Client: I have an antibody Fv designed against a ricin B lectin domain-containing protein from Entamoeba, possibly just one domain of it.

The target sequence is: MNGKQLKYQFCPKNFSNFALDICGGGEYRRAPLVIFDNNGNTSQLFYYQDGYLINKKSHLALSASSEDDPERIEVIQSPQRNQAEQLWKIYESNKKGCVIWSVKYPTLCMTVEEGNYSDDTSIILQQYDKSGNQRFVINCK

The starting design is: VH: QVQLQQPGAELVKPGASVKVSCKASGYTFTRSIMYWVKQRPGQGLEWIGRIHPLAEFTNYNQKFKGKATLTVDKSSSTAYMQLSSLTSEDSAVYYCAIKPLGGAPGLAYWGQGTSVTVSS VL: DIVMTQSQKFMSTSVGDRVSVTCKASQNVNNGVAWYQQKPGQSPKALIYSATRRYSGVPDRFTGSGSGTDFTLTISNVQSEDLAEYFCQQTFNYAGTFGAGTKLELK

Predicted starting complex, target first:
């Protein structure tokens, strides 16, 4: 008997024509998390399990990374490991959307870089400052 | 320093194909999306297609589907655009340009352009 | 496709002037507009992204404004080297369409 596993789509608050996606088609290790045209593809769907956000298409876990720039912590996907960089806490506020917090960096949250609401804009981690580019709406699928 | 090196000119016959190169340096080749843009003399700019070098995933402007084919050679940091079944309407300057992953959403760096001339 | 309209093909100016180049999108594109400068015989050079932000090395006299459908590139204190063609581009989606261009000419 196969149970249904909930799949989540994350849209930037007030910009639901975009959704969180994996750059470059969603299958490759270290590919960046971005926003992209909301098209419902499996690369825009995530399982949230035991604190991991796992891409439906790639089966890779969202991971905080400072490898390319220690001053700019981006979100990428990589094989699931028992690592704090891959753990996320999602706190929802009814009309305000949700904030996606890093466990590794507990004062940092997922942020649409510079508020650029366009295809392929990166998601980075920044200090929570209540800005709208740190808010997402969750759609169950 | 980011550089995109293209050949200056290509002279080709109608009905033939041409493959225009764009050799990248000064950045990590797989951390940018490569766009190709057409400009006819005295005309504006028209995007042709784009390729994500890491995944080799492509998107094309509908007008150029079947006309243009985009590929990359990651080992040489070189992108290619092949234009097939050439006609006089394909005579133009062709640019490669990049949108860096993580940063400004526009086309931050451009090659110098390749002038393709289709003549009988 | 999203159509980007630059209604002025040519604009005349003098050194020291303030000029504004306009661009209108056929639909809401948020702040997703870039501006480029192209001098004769050269490739385009990126000036502005996200409607208002300058690329590194772009002089302060270039400013972008607007959101939604109406966008403006303003050049204050025009210099002789600013005489070029200016293109807008929507960067809202990956199929980034360009305006037809506005040529800035010396009076």
């Amino acid at each position: 008997m196969n149970g249904k596993q909930l799949k989540y789509q994350f849209c930037p608050k007030n910009f639901s024509n975009f959704a969180l996606d994996i750059c470059g088609g969603g299958e490759y290790r270290r590919a960046p998390l971005v926003i992209f045209d909301n098209n419902g593809n499996t690369s825009q769907l995530f399982y949230y399990q035991d604190g991991y956000l796992i891409n439906k298409k790639s089966h890779l876990a969202l991971s905080a990374s400072s490898e390319d720039d220690p001053e700019r912590i981006e979100v990428i996907q990589s094989p699931q490991r028992n690592q704090a960089e891959q753990l996320w806490k999602i706190y929802e506020s009814n009309k305000k959307g949700c904030v996606i917090w890093s466990v590794k960096y507990p004062t940092l949250c997922m942020t649409v870089e510079e508020g650029n609401y366009s295809d392929d804009t990166s998601i980075i981690l920044q200090q929570y400052d209540k800005s709208g580019n740190q808010r997402f709406v969750i759609n169950c699928k | 320093q980011v550089q995109l090196q293209q050949p200056g000119a290509e002279l080709v016959k109608p009905g033939a194909s041409v493959k225009v190169s764009c050799k990248a340096s000064g950045y990590t080749f797989t951390r940018s999306i490569m766009y190709w843009v057409k400009q006819r003399p005295g005309q504006g700019l028209e995007w042709i297609g784009r390729i994500h070098p890491l995944a080799e995933f492509t998107n094309y402007n509908q007008k150029f589907k079947g006309k243009a084919t985009l590929t990359v050679d990651k080992s040489s940091s070189t992108a290619y655009m092949q234009l097939s079944s050439l006609t006089s309407e394909d005579s133009a300057v062709y640019y490669c340009a990049i949108k860096p992953l993580g940063g400004a959403p526009g086309l931050a760096y451009w090659g110098q352009g390749t002038s393709v001339t289709v003549s009988s | 496709d999203i159509v980007m309209t630059q209604s002025q093909k040519f604009m005349s100016t003098s050194v020291g002037d303030r000029v504004s180049v306009t661009c209108k999108a056929s639909q809401n594109v948020n702040n997703g507009v870039a501006w480029y400068q192209q001098k004769p015989g050269q490739s385009p050079k990126a000036l502005i992204y996200s409607a208002t932000r300058r690329y590194s090395g772009v002089p302060d006299r270039f400013t972008g404004s607007g959101s939604g459908t109406d966008f403006t590139l303003t050049i204050s204190n025009v210099q002789s080297e600013d005489l070029a063609e200016y293109f807008c581009q929507q960067t809202f989606n990956y199929a980034g369409t360009f305006g037809a261009g506005t040529k800035l000419e010396l009076k």

How does it sit?

Consultant: Nothing here is measured; the structures and all effects on binding are computed. I mark the antibody's heavy and light chains H: and L:, numbered sequentially along each, and leave target residues unprefixed.

The Fv mostly covers loops. On the heavy side, H:R31 forms salt bridges with D68 and E74, though it also lies near the positive R72. H:R50 pairs with D120, and H:I33 rests against that same aspartate. CDR-H2 covers G24 and Y28, while CDR-H3 reaches C23 and S122. The light chain hydrogen-bonds along the loop from E114 to D119 and makes side-chain contact with F15, N17, F18 and F36.

Client: What does the mutation L:T91->Y in CDR-L3 do?

Consultant: Predicted binding is essentially unchanged. The threonine's backbone hydrogen-bonds to S118, whereas the tyrosine simply leans against that serine. Elsewhere, H:K99 gains a hydrogen bond to the D119 backbone, and H:F57 replaces H:A55 against G24. These exchanges seem to cancel, so the starting design remains the baseline.

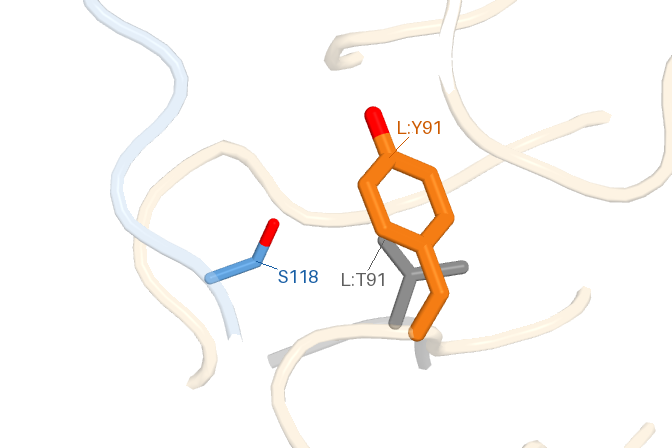
L:T91->Y beside S118, with the old side chain in gray, the new one in orange and the target's residues in blue. In every panel, a dashed line is a polar contact in that particular model; some don't hold up in repeat predictions, and the text doesn't count them.

Client: How about L:T91->I together with H:P105->I in CDR-H3?

Consultant: That candidate is expected to reduce affinity. L:I91 loses the backbone hydrogen bond and only grazes S118, while H:I105 gives up the proline's faint contact with N116. L:N30 also leaves F15. New bonds from H:K99 to D119 and D120 apparently do not compensate. Either mutation could be responsible, and neither is kept.

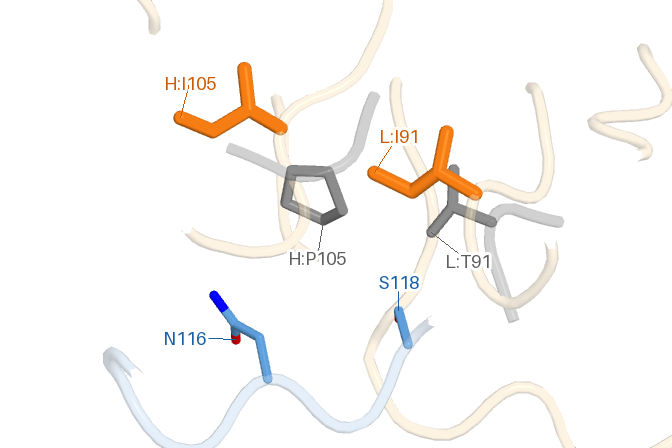
L:T91->I and H:P105->I, shown with N116 and S118.

Client: What if H:I33->L in CDR-H1 is paired with the framework mutation L:Y49->W?

Consultant: The result is a large predicted loss. In the baseline, H:I33 lies against D120 and L:Y49 hydrogen-bonds to E114. Leucine moves the side-chain branch point, and tryptophan replaces a hydroxyl-bearing ring with a bulkier one. The candidate has no reliable modelled placement, so I cannot describe new contacts or divide the blame. Both are dropped.

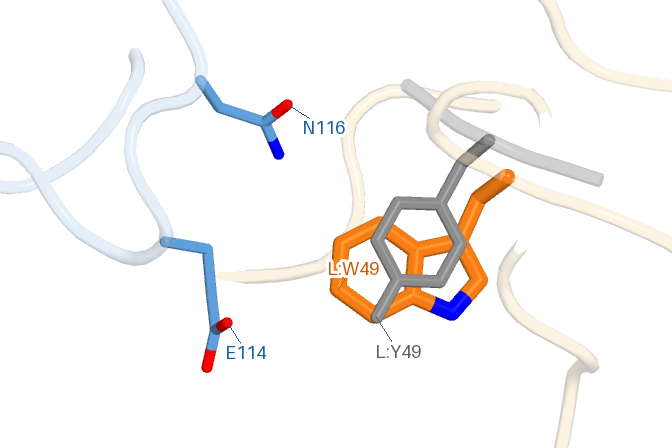
L:Y49->W, shown with E114 and N116.

Client: And H:K99->E, in CDR-H3?

Consultant: Predicted affinity decreases sharply. The lysine makes only glancing contact with D119 and D120, but both are acidic. No trustworthy arrangement emerges for the glutamate variant, and my inference is that a negative charge there repels the pair. A residue can matter electrostatically while hardly touching the target. The lysine stays.

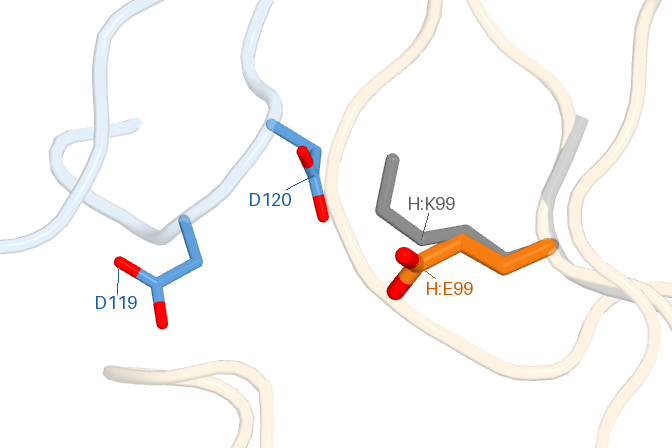
H:K99->E near D119 and D120, with the variant laid onto the earlier design's pose.

Client: What happens with H:I33->Y?

Consultant: It makes no appreciable difference to predicted binding. The tyrosine contacts C23 where the isoleucine contacts D120, and H:A55 slips off G24. There seems to be room for a ring, but it only trades one contact for another. The baseline stands.

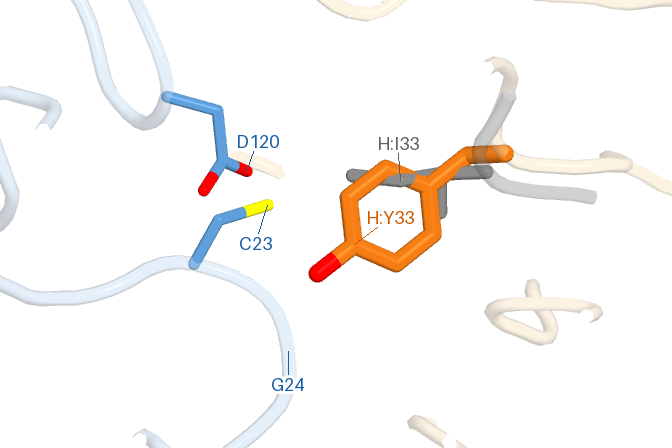
H:I33->Y, shown with C23, G24 and D120.

Client: Consider H:G102->P in CDR-H3 with L:R53->K in CDR-L2.

Consultant: Together they are expected to enhance affinity. The glycine's backbone hydrogen bond to S122 gives way to a proline ring nestled against R72 and E74, and proline may also stiffen the loop. L:K53 gives up the arginine's salt bridge and packing with E114, keeps the bond to its backbone, and adds one to N116.

Beyond those sites, H:F57 settles over G24 and G25, H:K99 meets D120, and H:R31 is no longer close to the like charge of R72. Neither mutation can take sole credit, and both enter the new baseline.

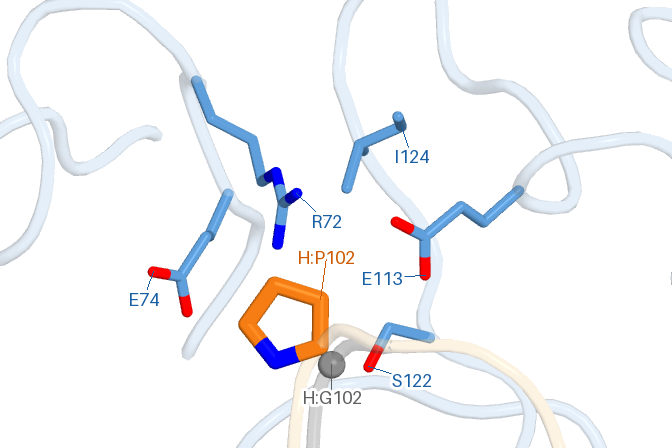
H:G102->P, shown with R72, E74, E113, S122 and I124.

Client: What about L:S50->G, also in CDR-L2?

Consultant: Predicted binding is improved, even though the serine's hydrogen bond to N116 disappears and the glycine only brushes that residue. L:K53 now lies against E114, and H:P102 gains a backbone hydrogen bond to R72 while losing contact with E74. Removing the side chain may let the neighbors settle better, though the contacts do not establish that. The glycine is carried forward.

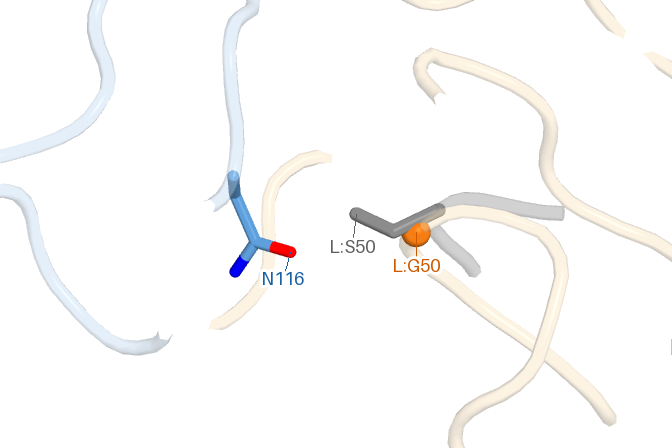
L:S50->G beside N116.

Client: How does H:R31->K in CDR-H1 fare with L:F92->H in CDR-L3?

Consultant: This pair is computed to be favorable. H:K31 preserves the arginine's salt bridges to D68 and E74. L:H92 keeps the phenylalanine's contact with F18 and its backbone-to-backbone bond with D119, and adds a hydrogen bond to N17. A ring with polar nitrogens plausibly suits a spot where an aromatic residue adjoins an amide.

H:P102 also regains E74, and L:Y94 closes against D119. The individual contributions are unresolved, and both mutations join the baseline.

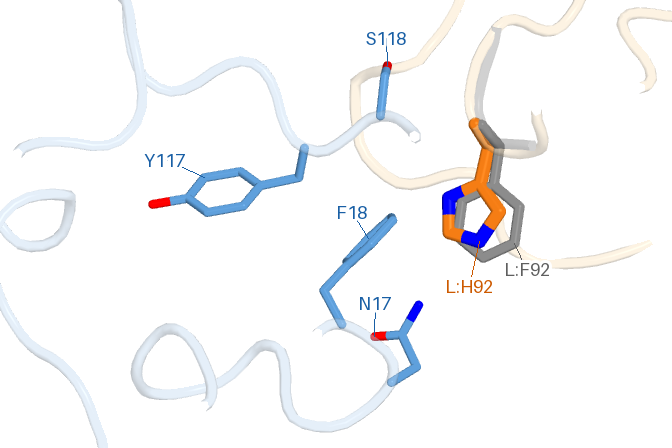
L:F92->H, shown with N17, F18, Y117 and S118.

Client: Suppose H:R50->L in CDR-H2 is combined with L:N30->K in CDR-L1.

Consultant: Predicted affinity falls steeply, and the Fv adopts a different pose. The salt bridge from H:R50 to D120 is gone, with the leucine just skimming G24. L:K30 hydrogen-bonds to the N38 backbone, in place of the asparagine's contact with F15. Losing a charge partner for D120 is a plausible cause, but the lysine could contribute too. Neither is retained.

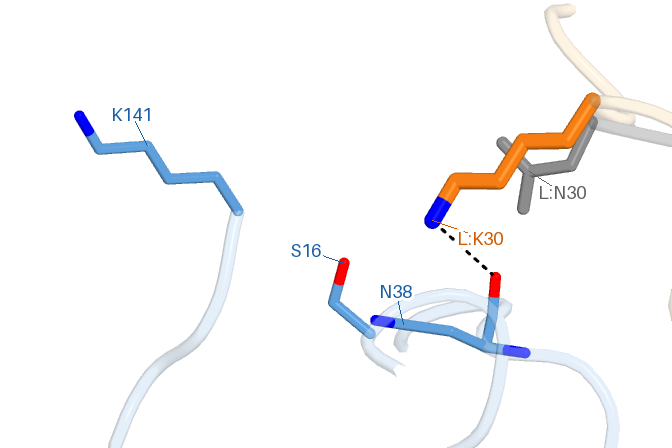
L:N30->K with S16, N38 and K141, the old binder laid onto the new pose.

Client: What do you make of H:P102->S with L:T91->N?

Consultant: That combination is computed to be unfavorable. L:N91 reproduces the threonine's hydrogen bonding to S118. H:S102 still touches R72, but lacks the proline's backbone bond to it and the contact with E74. H:L101 picks up a backbone bond to S122, while H:K31 loses its packing with D68 and H:L54 leaves A31. The contacts point more toward the missing proline, without isolating it. The baseline holds.

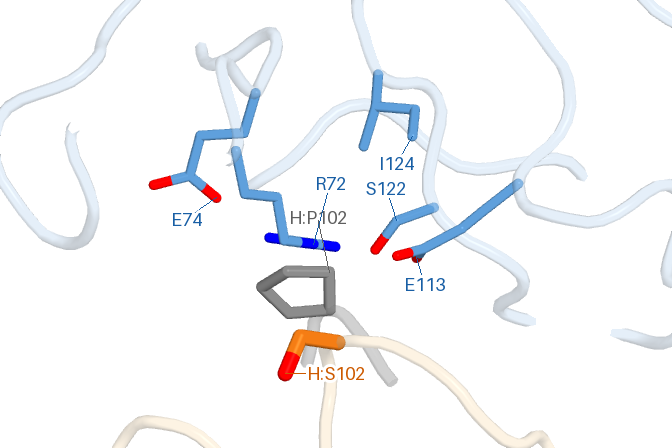
H:P102->S, shown with R72, E74, E113, S122 and I124.

Client: And H:E56->G in CDR-H2 with H:P102->G?

Consultant: Predicted binding is reduced. Position H:56 makes no lasting target contact with either residue. H:G102 hydrogen-bonds through its backbone to both R72 and S122, but has no ring to set against R72 and E74. Packing also goes from H:K31 at D68, H:L54 at A31 and H:A55 at G24. Proline's shape may be worth more than an added hydrogen bond, although glycine at H:56 could loosen CDR-H2 as well. Both mutations are set aside.

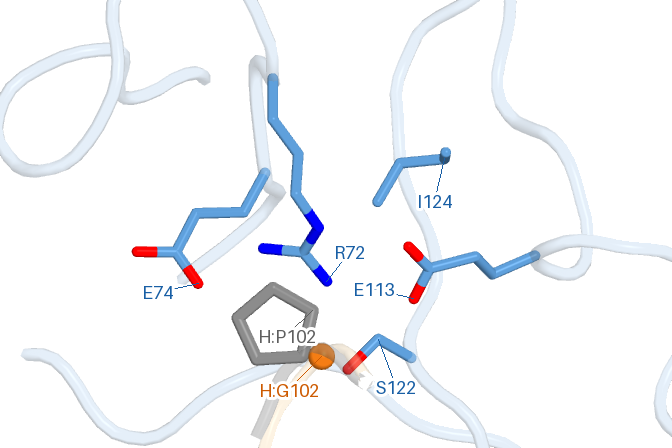
H:P102->G, shown with R72, E74, E113, S122 and I124.

Client: What is the effect of L:N31->L in CDR-L1?

Consultant: It is expected to reduce affinity greatly. The asparagine hydrogen-bonds to the backbones of G115 and Y117. Leucine is similar in size but has no polar side-chain atoms, and finds no stable contact. Across the interface, H:H52 and H:A55 lose G24, and H:L54 loses A31. This suggests that the amide helps position the whole Fv, and it stays.

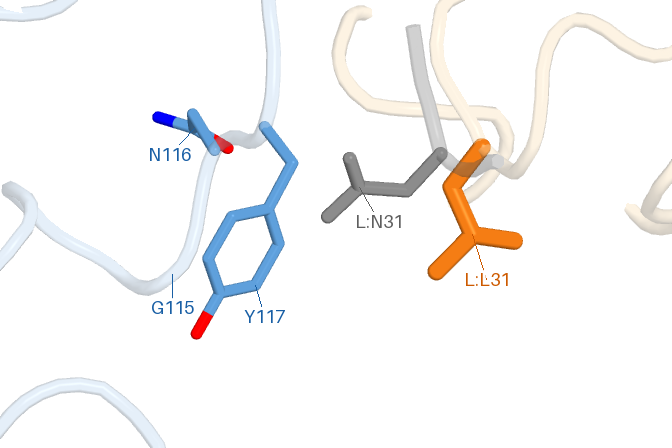
L:N31->L, shown with G115, N116 and Y117.

Client: How about H:P105->H alongside L:Y49->R?

Consultant: Predicted affinity drops substantially. L:R49 forms a salt bridge with E114, but gives up the tyrosine's hydrogen bond there and its packing against E114 and N116. H:H105 loses the proline's contact with N116, and L:K53 no longer bonds to the E114 backbone. CDR-H2 loses some contacts too.

CDR-H3 gains others at C23, N116 and S122, yet neither these nor the salt bridge appear to replace the original fit. The two effects cannot be separated, and the baseline is unchanged.

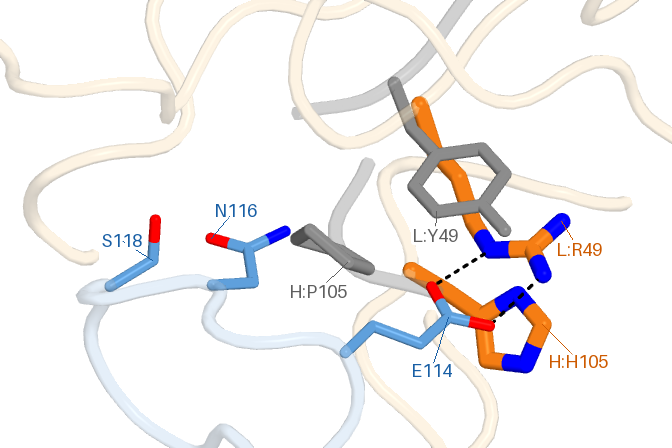
L:Y49->R and H:P105->H, shown with E114, N116 and S118.

Client: What does L:Y49->W do on its own?

Consultant: It gives a large predicted loss. The tyrosine both hydrogen-bonds to E114 and fits against E114 and N116, whereas the tryptophan variant has no dependable docking. I infer that this spot needs tyrosine's particular shape and hydroxyl, which arginine also lacks. The mutation could account for the earlier result with H:I33->L, although the baseline differs and that leucine's own effect remains unknown. The tyrosine is retained.

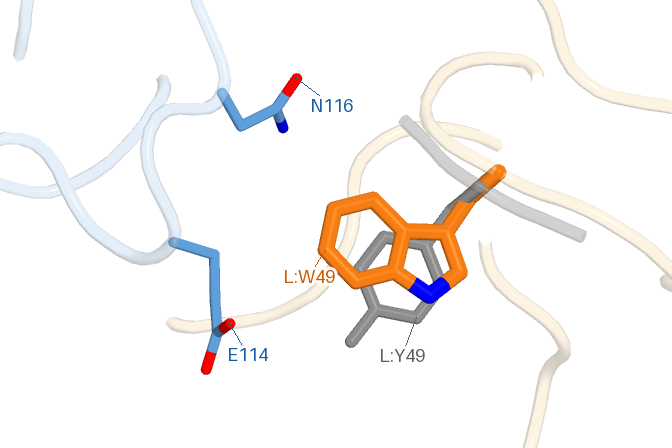
L:Y49->W, shown with E114 and N116.

Client: And H:F57->R in CDR-H2 with H:L101->F in CDR-H3?

Consultant: That is computed to be strongly unfavorable. H:F57 covers G24 and G25, whose exposed backbone suits a flat ring, and H:L101 lightly touches C23, P32, D120 and S122. Arginine may cover the glycines poorly, or phenylalanine may crowd its neighbors. With the complex too uncertain to interpret, those remain guesses. Neither is adopted.

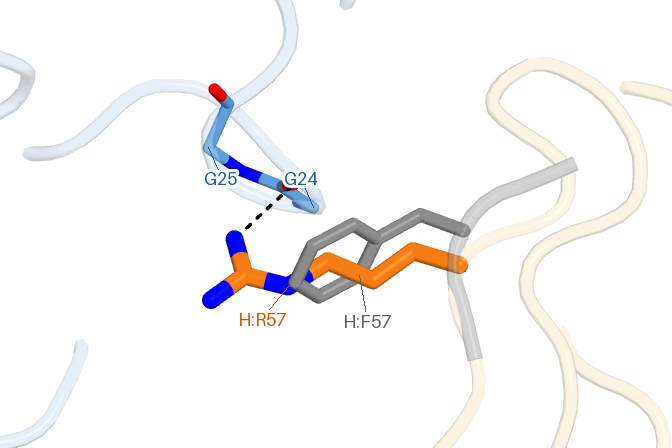
H:F57->R, shown with G24 and G25.

Client: Which design comes out best overall?

Consultant: The one carrying H:R31->K, H:G102->P, L:S50->G, L:R53->K and L:F92->H. Its predicted binding is much improved over the start, and its interface is modelled with confidence.

Its sequence is: VH: QVQLQQPGAELVKPGASVKVSCKASGYTFTKSIMYWVKQRPGQGLEWIGRIHPLAEFTNYNQKFKGKATLTVDKSSSTAYMQLSSLTSEDSAVYYCAIKPLPGAPGLAYWGQGTSVTVSS VL: DIVMTQSQKFMSTSVGDRVSVTCKASQNVNNGVAWYQQKPGQSPKALIYGATKRYSGVPDRFTGSGSGTDFTLTISNVQSEDLAEYFCQQTHNYAGTFGAGTKLELK

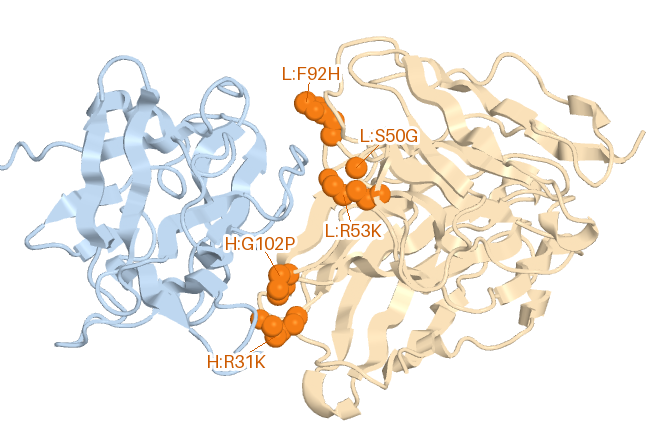
The whole final complex, with the target pale blue, the binder pale orange and the side chains that differ from the start as orange spheres.

Client: So what does this target want from a binder?

Consultant: The predictions favor a close, polar fit along the loop from E114 to D120. The clearest evidence supports tyrosine at L:49 against E114 and N116, asparagine at L:31 for the G115 and Y117 backbones, and lysine over glutamate at H:99 near D119 and D120. They also prefer glycine to serine at L:50.

With less certainty, since the mutations come in pairs, they favor proline at H:102 against R72 and E74, a polar ring at L:92 beside N17 and F18, and lysine at L:53 for E114 and N116. The best model also keeps positive side chains at H:31 for D68 and E74 and at H:50 for D120, a flat ring at H:57 over G24 and G25, and proline at H:105 against N116. Tyrosine is tolerated at H:33 and L:91 in the starting design, with no predicted gain.

They argue against an acid facing D119 and D120, a hydrophobic replacement for the L:31 amide, and tryptophan at L:49. An added hydrogen bond or salt bridge is no assurance of a predicted gain when it comes at the cost of the surrounding fit.